How does a binder grip a surface made largely of loops, where greasy side chains lie among charged ones? It must cover the nonpolar groups without stranding polar ones away from water. That is the problem facing this nanobody, whose target is the transcriptional regulator AbiEi antitoxin. All structures and binding effects here come from a model's assessment of predicted interfaces, and none is measured.

Target: MKLNKNEEWIISYLKGKDYVSPSVIGKTHSQAFGFSETHHSSWASPICLRLVKKGLLLRNDKGHYKLNEI

Starting nanobody: QVQLVESGGGSVQAGGSLRLSCAASGRTSSLRVMAWFRQAPGKERENVAVILLRYGFTYYAESVKGRFTISRDNAKNTVYLQMNSLKPEDTAVYYCAAAPEIKGPVSRPEQYDYWGQGTQVTVSS

Here is the predicted structure of the unmutated complex.
Amino acid sequence: MKLNKNEEWIISYLKGKDYVSPSVIGKTHSQAFGFSETHHSSWASPICLRLVKKGLLLRNDKGHYKLNEI
Amino acid sequence: QVQLVESGGGSVQAGGSLRLSCAASGRTSSLRVMAWFRQAPGKERENVAVILLRYGFTYYAESVKGRFTISRDNAKNTVYLQMNSLKPEDTAVYYCAAAPEIKGPVSRPEQYDYWGQGTQVTVSS
């Protein structure tokens, strides 16, 4: 099974962190790659939800994400 | 429809090493996650290590990081726990667990559908 590069980046970013909002995930990604600072949550949320469906992330009641690690 | 059999437990002095094996048989192609748990007398069963079989990710309890390694042999559906630098605090019954779906936190026993019988690990001073 293979993850795309955006999925891999999000997993790597979330390692060892507590729950992170999709806007922070998107903003951090945009700053790391020199992209626009708009639409951060719109970029991150669909990717994170796919990763939740795959069992790789957890989502809390605020819609924040954490890596499904121990 | 899946059976898990642990082996490799035993007694060892502190600082020693053991390797546990968990052989899965039956409808093993559907498994998505396998894990090691342990339970010491008077304590709750706790997660030690997890391997996500589809993507190859591994995770460890903080108390074992750097000392224990979970790995797999995909050809045999066998998962290993290499335990180095063992401490008396590692004394416990070790259980192999597996599930065909990841429905929640991989650290929780409730995530897992299949369990082995357990193997005793005893670490003496």
């Amino acid at each position: 099974m293979k993850l795309n590069k955006n999925e891999e980046w999000i997993i790597s970013y979330l390692k060892g962190k507590d729950y992170v909002s999709p806007s922070v995930i998107g903003k951090t990604h945009s700053q790391a790659f020199g992209f626009s600072e708009t639409h951060h949550s719109s970029w991150a949320s669909p990717i994170c939800l796919r990763l939740v469906k795959k069992g790789l992330l957890l989502r809390n009641d605020k819609g924040h994400y954490k890596l499904n690690e121990i | 429809q899946v059976q898990l059999v642990e082996s490799g437990g035993g007694s060892v002095q502190a600082g020693g090493s053991l390797r546990l094996s968990c052989a899965a048989s039956g409808r093993t192609s559907s498994l998505r996650v396998m894990a090691w748990f342990r339970q010491a007398p008077g304590k709750e069963r706790e997660n030690v290590a997890v391997i996500l079989l589809r993507y190859g990710f591994t995770y460890y309890a903080e108390s074992v990081k750097g000392r224990f390694t979970i790995s797999r042999d995909n050809a045999k559906n066998t998962v290993y726990l290499q335990m180095n630098s063992l401490k008396p605090e590692d004394t416990a019954v070790y259980y192999c667990a597996a599930a065909p779906e990841i429905k929640g936190p991989v650290s929780r026993p409730e995530q897992y559908d299949y369990w082995g019988q357990g193997t005793q690990v005893t670490v003496s001073s």

Numbering runs sequentially along each chain, not by an antibody scheme. Each variant is built on, and compared with, the best design so far.

What does V106L do in the binder's CDR3 loop?

Prediction: The variant is a far poorer predicted binder. V106 rests against target N68 and E69 and hydrogen-bonds to N68 through its backbone. With leucine, the model cannot place the nanobody reliably, perhaps because the longer side chain disturbs that close approach.

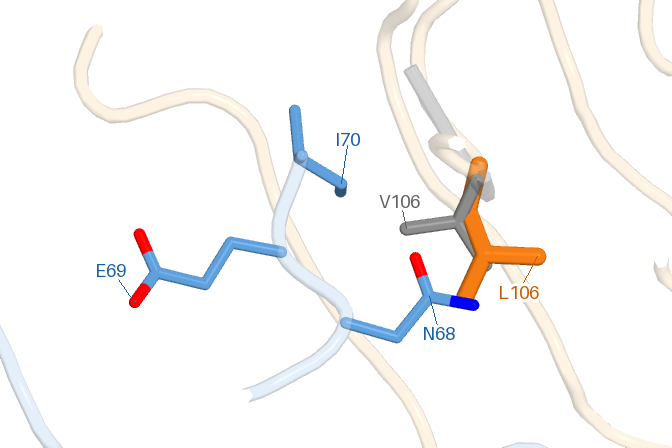
V106L near target N68, E69 and I70, with the old side chain gray, the new one orange and target residues blue. In every panel, a dashed line is a polar contact in that particular model; only those that persist from model to model count as bonds in the text.

How does P105K, next door in CDR3, fare?

Prediction: By the model, it is much less likely to bind. P105 lies against target L58. Lysine trades a compact nonpolar ring for a flexible, charged chain, plausibly a bad partner for leucine, and no dependable complex emerges.

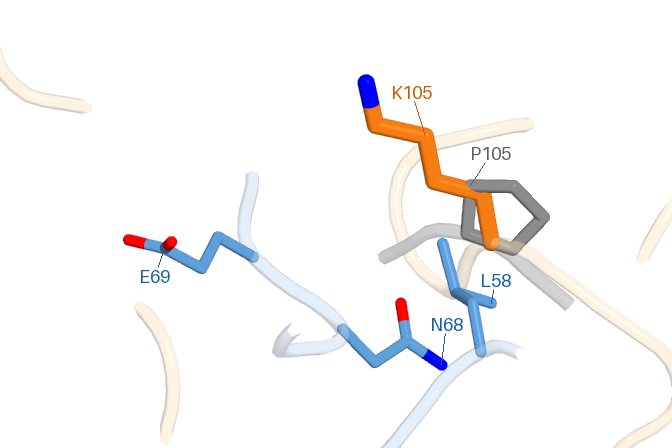
P105K beside target L58, N68 and E69.

What if CDR3 takes an aromatic ring, with V106Y?

Prediction: This is a much poorer predicted binder, and its position on the target is uncertain. Tyrosine, like leucine, is larger than valine and lacks its branch next to the backbone, so size or shape may matter beside target N68.

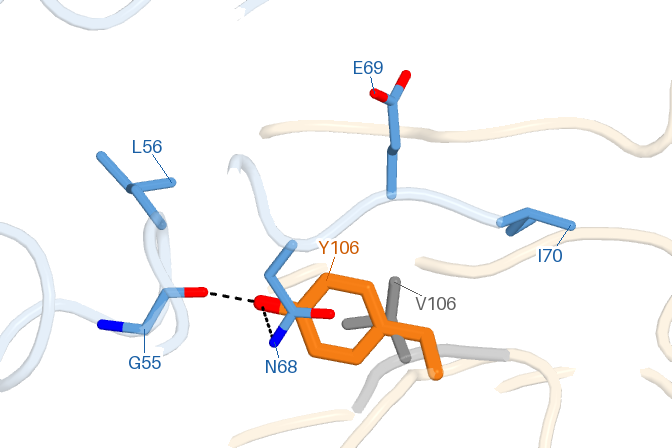
V106Y with target G55, L56, N68, E69 and I70.

What follows from R54V in CDR2?

Prediction: The model makes binding far less likely. Binder R54 leans on target M1, whereas the valine variant has no settled placement. The short, branched side chain may lose that contact or alter the loop.

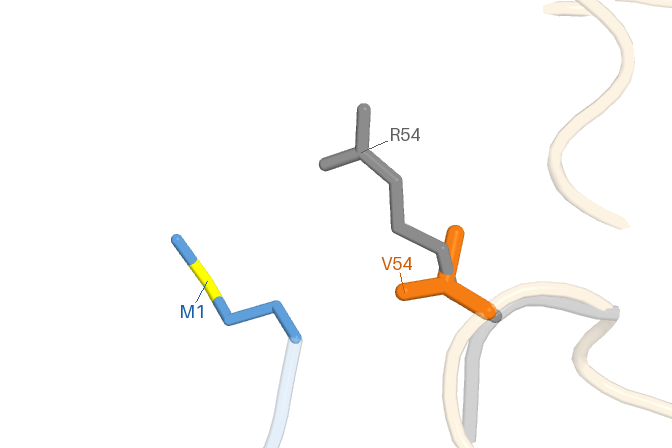
R54V beside target M1.

How does CDR3 respond to P105T?

Prediction: The result is a far poorer predicted binder, with no trustworthy arrangement to inspect. Since both threonine and lysine fare badly, proline probably contributes its backbone restraint, its nonpolar fit against target L58, or both.

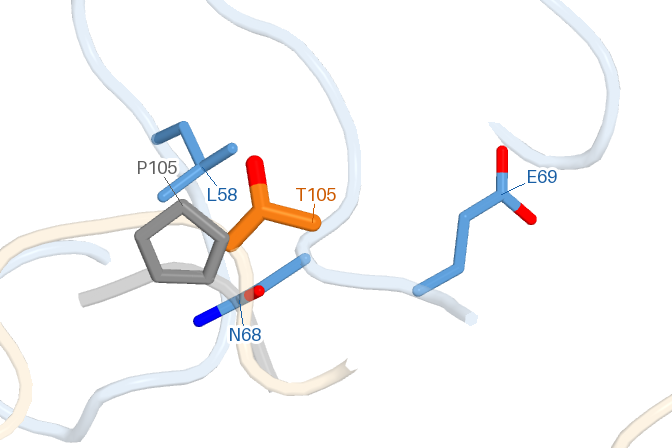
P105T near target L58, N68 and E69.

What comes of enlarging a CDR2 ring with Y55W?

Prediction: Binding becomes much less likely, by the model. Binder Y55 nestles among target M1, L3 and L56. Tryptophan may be too broad for that nonpolar cluster, though its own contacts cannot be assigned reliably.

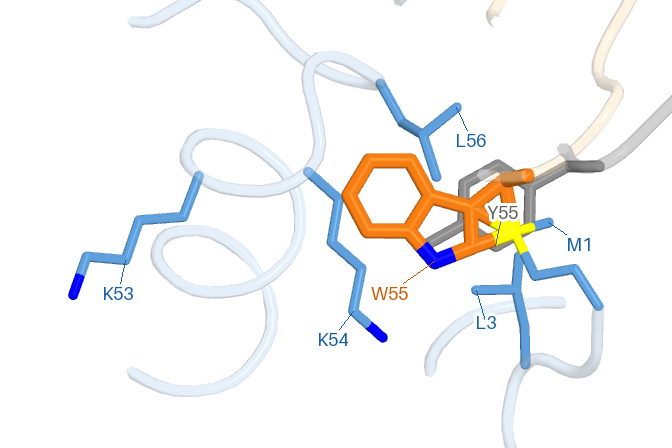
Y55W among target M1, L3, K53, K54 and L56.

What happens when G104M adds a side chain in CDR3?

Prediction: It gives a far poorer predicted binder. The backbone of G104 hydrogen-bonds to target N68, an approach that may depend on glycine's smallness or flexibility. With methionine, the model finds no convincing fit.

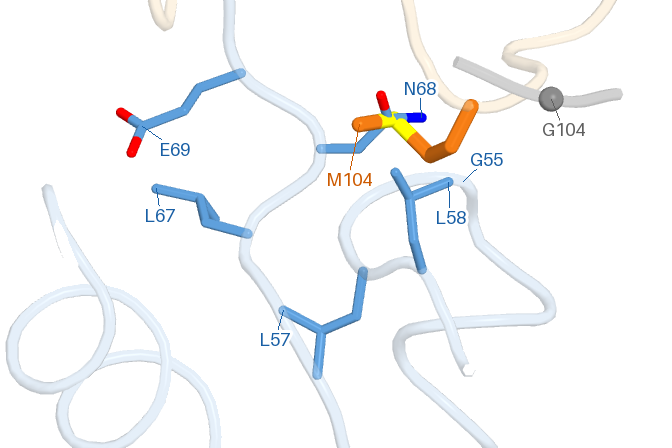
G104M laid onto the earlier design's pose, near target G55, L57, L58 and N68.

And the smaller, polar replacement G104T?

Prediction: This too is far less likely to bind, by the model, and its placement is unresolved. Even a modest side chain appears incompatible with the way this loop meets target N68.

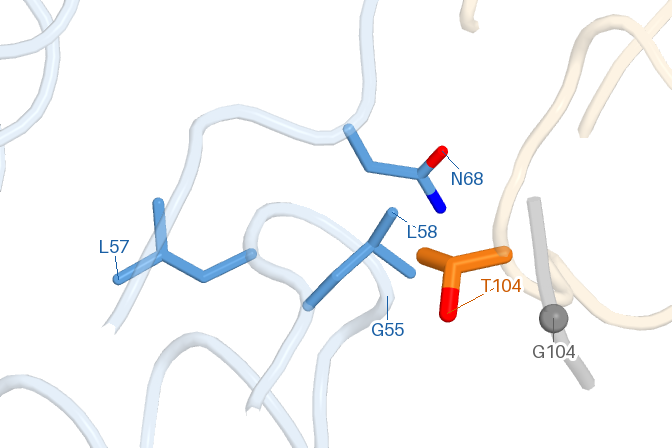
G104T laid onto the earlier design's pose, near target G55, L57, L58 and N68.

What does L52F do in CDR2?

Prediction: The variant is a better predicted binder, and L52F is carried forward. Leucine only grazes target L56, while phenylalanine sits against it. The ring probably fills spare room with useful nonpolar contact.

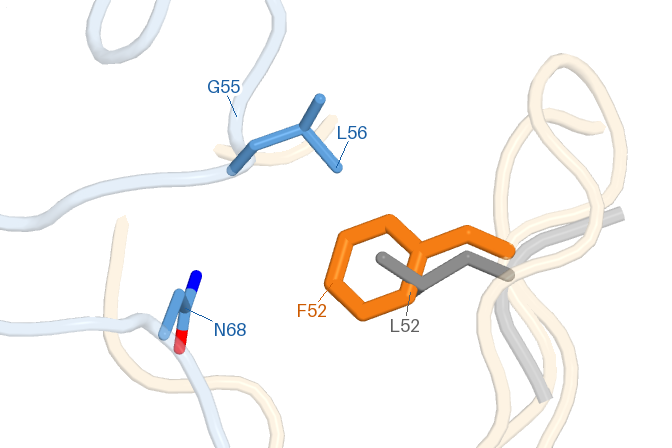
L52F beside target G55, L56 and N68.

What is the effect of P100G in CDR3?

Prediction: By the model, binding is more likely, so P100G joins L52F. Neither proline nor glycine here keeps a steady contact with the target, but binder F52 now also reaches target N68. The benefit seems indirect, perhaps from a freer loop letting the interface settle.

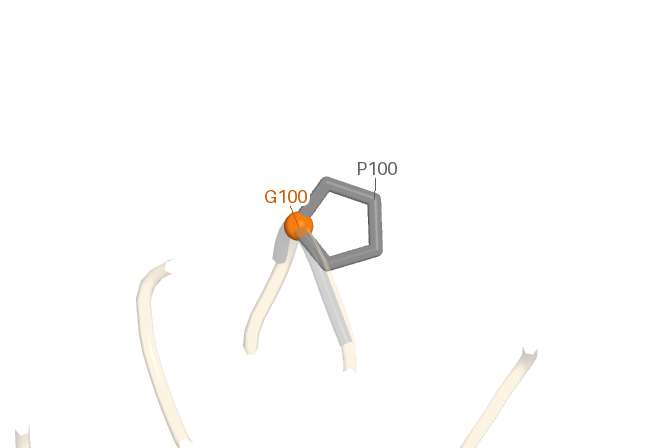
P100G, with no target residue close enough to be drawn.

How does Y59K, a charged replacement in CDR2, compare?

Prediction: It is a poorer predicted binder, and tyrosine stays. In the best design so far, Y59 lies against target L67 and E69. Lysine forms a salt bridge with E69 and touches I70, but leaves L67, while binder F52 loses target N68. The charge pair apparently cannot repay the lost packing.

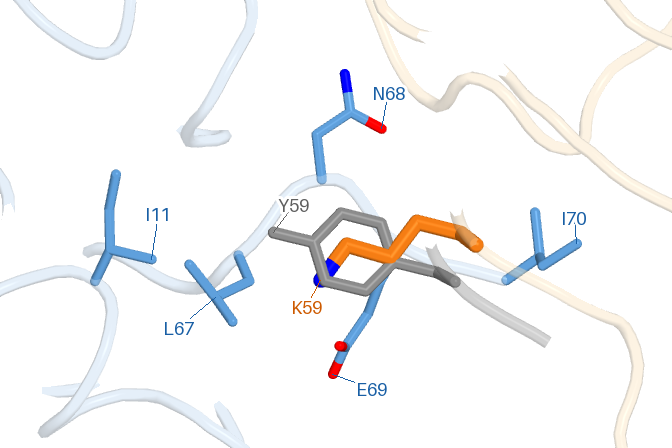
Y59K with target I11, L67, N68, E69 and I70.

What about removing a CDR2 ring with F57I?

Prediction: A better predicted binder results, and F57I is kept. Phenylalanine touches target L3, I11 and L56, and isoleucine retains only L56. Elsewhere, however, binder R32 gains a hydrogen bond to the backbone of target K54, binder R54 pairs backbone to backbone with target M1, and binder Y59 meets target N68. The smaller side chain may let its neighbours draw closer.

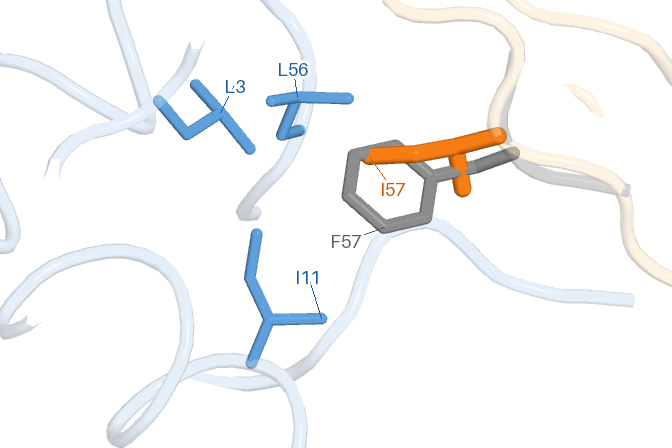
F57I near target L3, I11 and L56.

Where does R54I in CDR2 leave the design?

Prediction: It is about as likely to bind, by the model, and arginine is retained. Isoleucine merely brushes target M1 and K2 and gives up the backbone bond to M1. Binder R32 also loses its bond to target K54, and binder Y55 its contact with M1. The contacts do not explain why this costs so little. R54V was tried on a different background, so the contrast may reflect either the side chain or its surroundings.

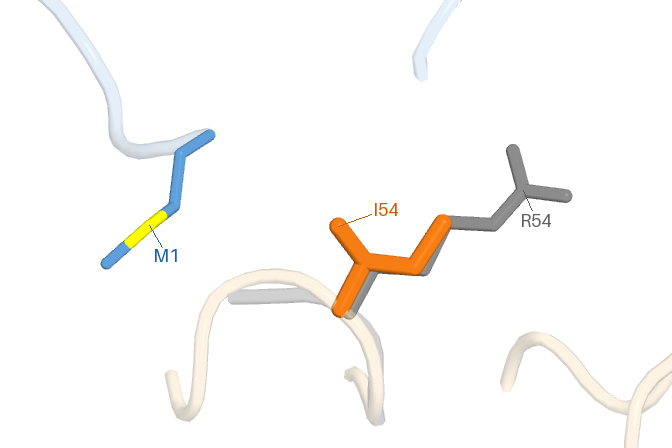
R54I beside target M1.

What does G104M do in CDR3 with L52F, P100G and F57I present?

Prediction: Again it makes a far poorer predicted binder. The glycine design has its backbone bond to target N68, while methionine leaves no reliable complex. The apparent need for glycine persists in this background.

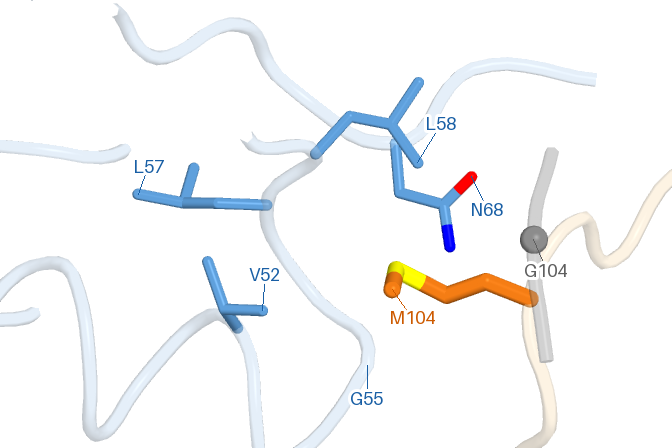
G104M among target V52, G55, L57, L58 and N68.

How does a larger ring, F52W, fare in CDR2?

Prediction: The model rates it much less likely to bind, so phenylalanine stays. Tryptophan keeps target L56 and N68 and adds G55. Yet binder R54 loses its backbone bond to target M1, and binder Y59 exchanges target N68 for I70. The extra bulk may push the rest of CDR2 out of position.

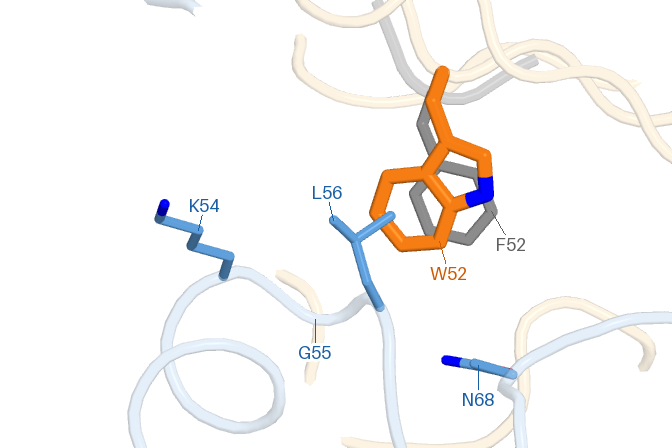
F52W with target K54, G55, L56 and N68.

What follows when S107A removes a hydroxyl from CDR3?

Prediction: Predicted binding is essentially unchanged, and serine is retained. Both residues rest on target I70, suggesting that the hydroxyl adds little. The backbone bond between binder R54 and target M1 disappears here too, so its loss alone is unlikely to explain F52W.

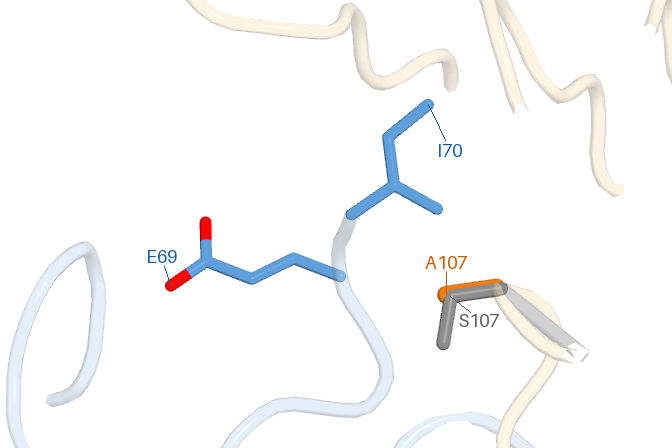
S107A beside target E69 and I70.

The best design overall combines L52F, P100G and F57I. It is a far better predicted binder than the start, with a confidently modelled interface.

Its sequence: QVQLVESGGGSVQAGGSLRLSCAASGRTSSLRVMAWFRQAPGKERENVAVIFLRYGITYYAESVKGRFTISRDNAKNTVYLQMNSLKPEDTAVYYCAAAGEIKGPVSRPEQYDYWGQGTQVTVSS

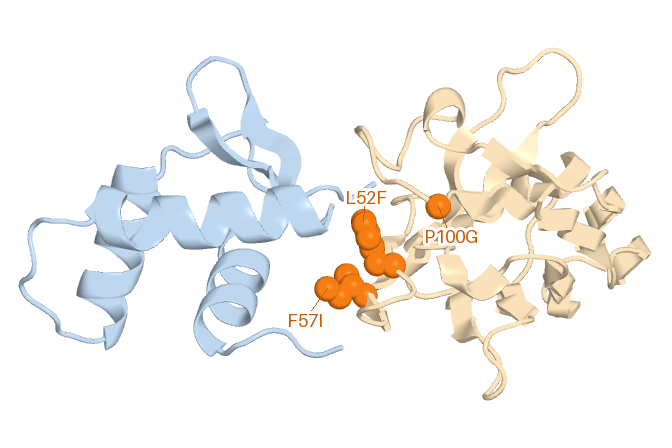
The final complex, with the target pale blue, the binder pale orange and side chains that differ from the start as orange spheres.

For this target, the predictions favor carefully sized nonpolar side chains around target L56 and a close backbone approach to target N68. In the binder's CDR2, that means phenylalanine at 52, tyrosine at 55 and isoleucine at 57, with tyrosine at 59 lying along target L67, N68 and E69. In CDR3, they favor G104 and V106 hydrogen-bonding through their backbones to N68, P105 against target L58, and glycine at 100, away from direct contact.

Around this core, binder R32 in CDR1 bonds to the backbone of target K53 and K54, and framework N47 and V50 meet target I70, though none of these binder positions is varied. Binder position 107 accepts serine or alanine, and 54 accepts arginine or isoleucine in the improved background, although valine fares badly there in the starting design.

The predictions disfavor tryptophan at 52 or 55, lysine at 59, a side chain at 104, loss of proline at 105 and extra bulk at 106. An added contact, even a salt bridge, is best judged by what happens across the whole interface.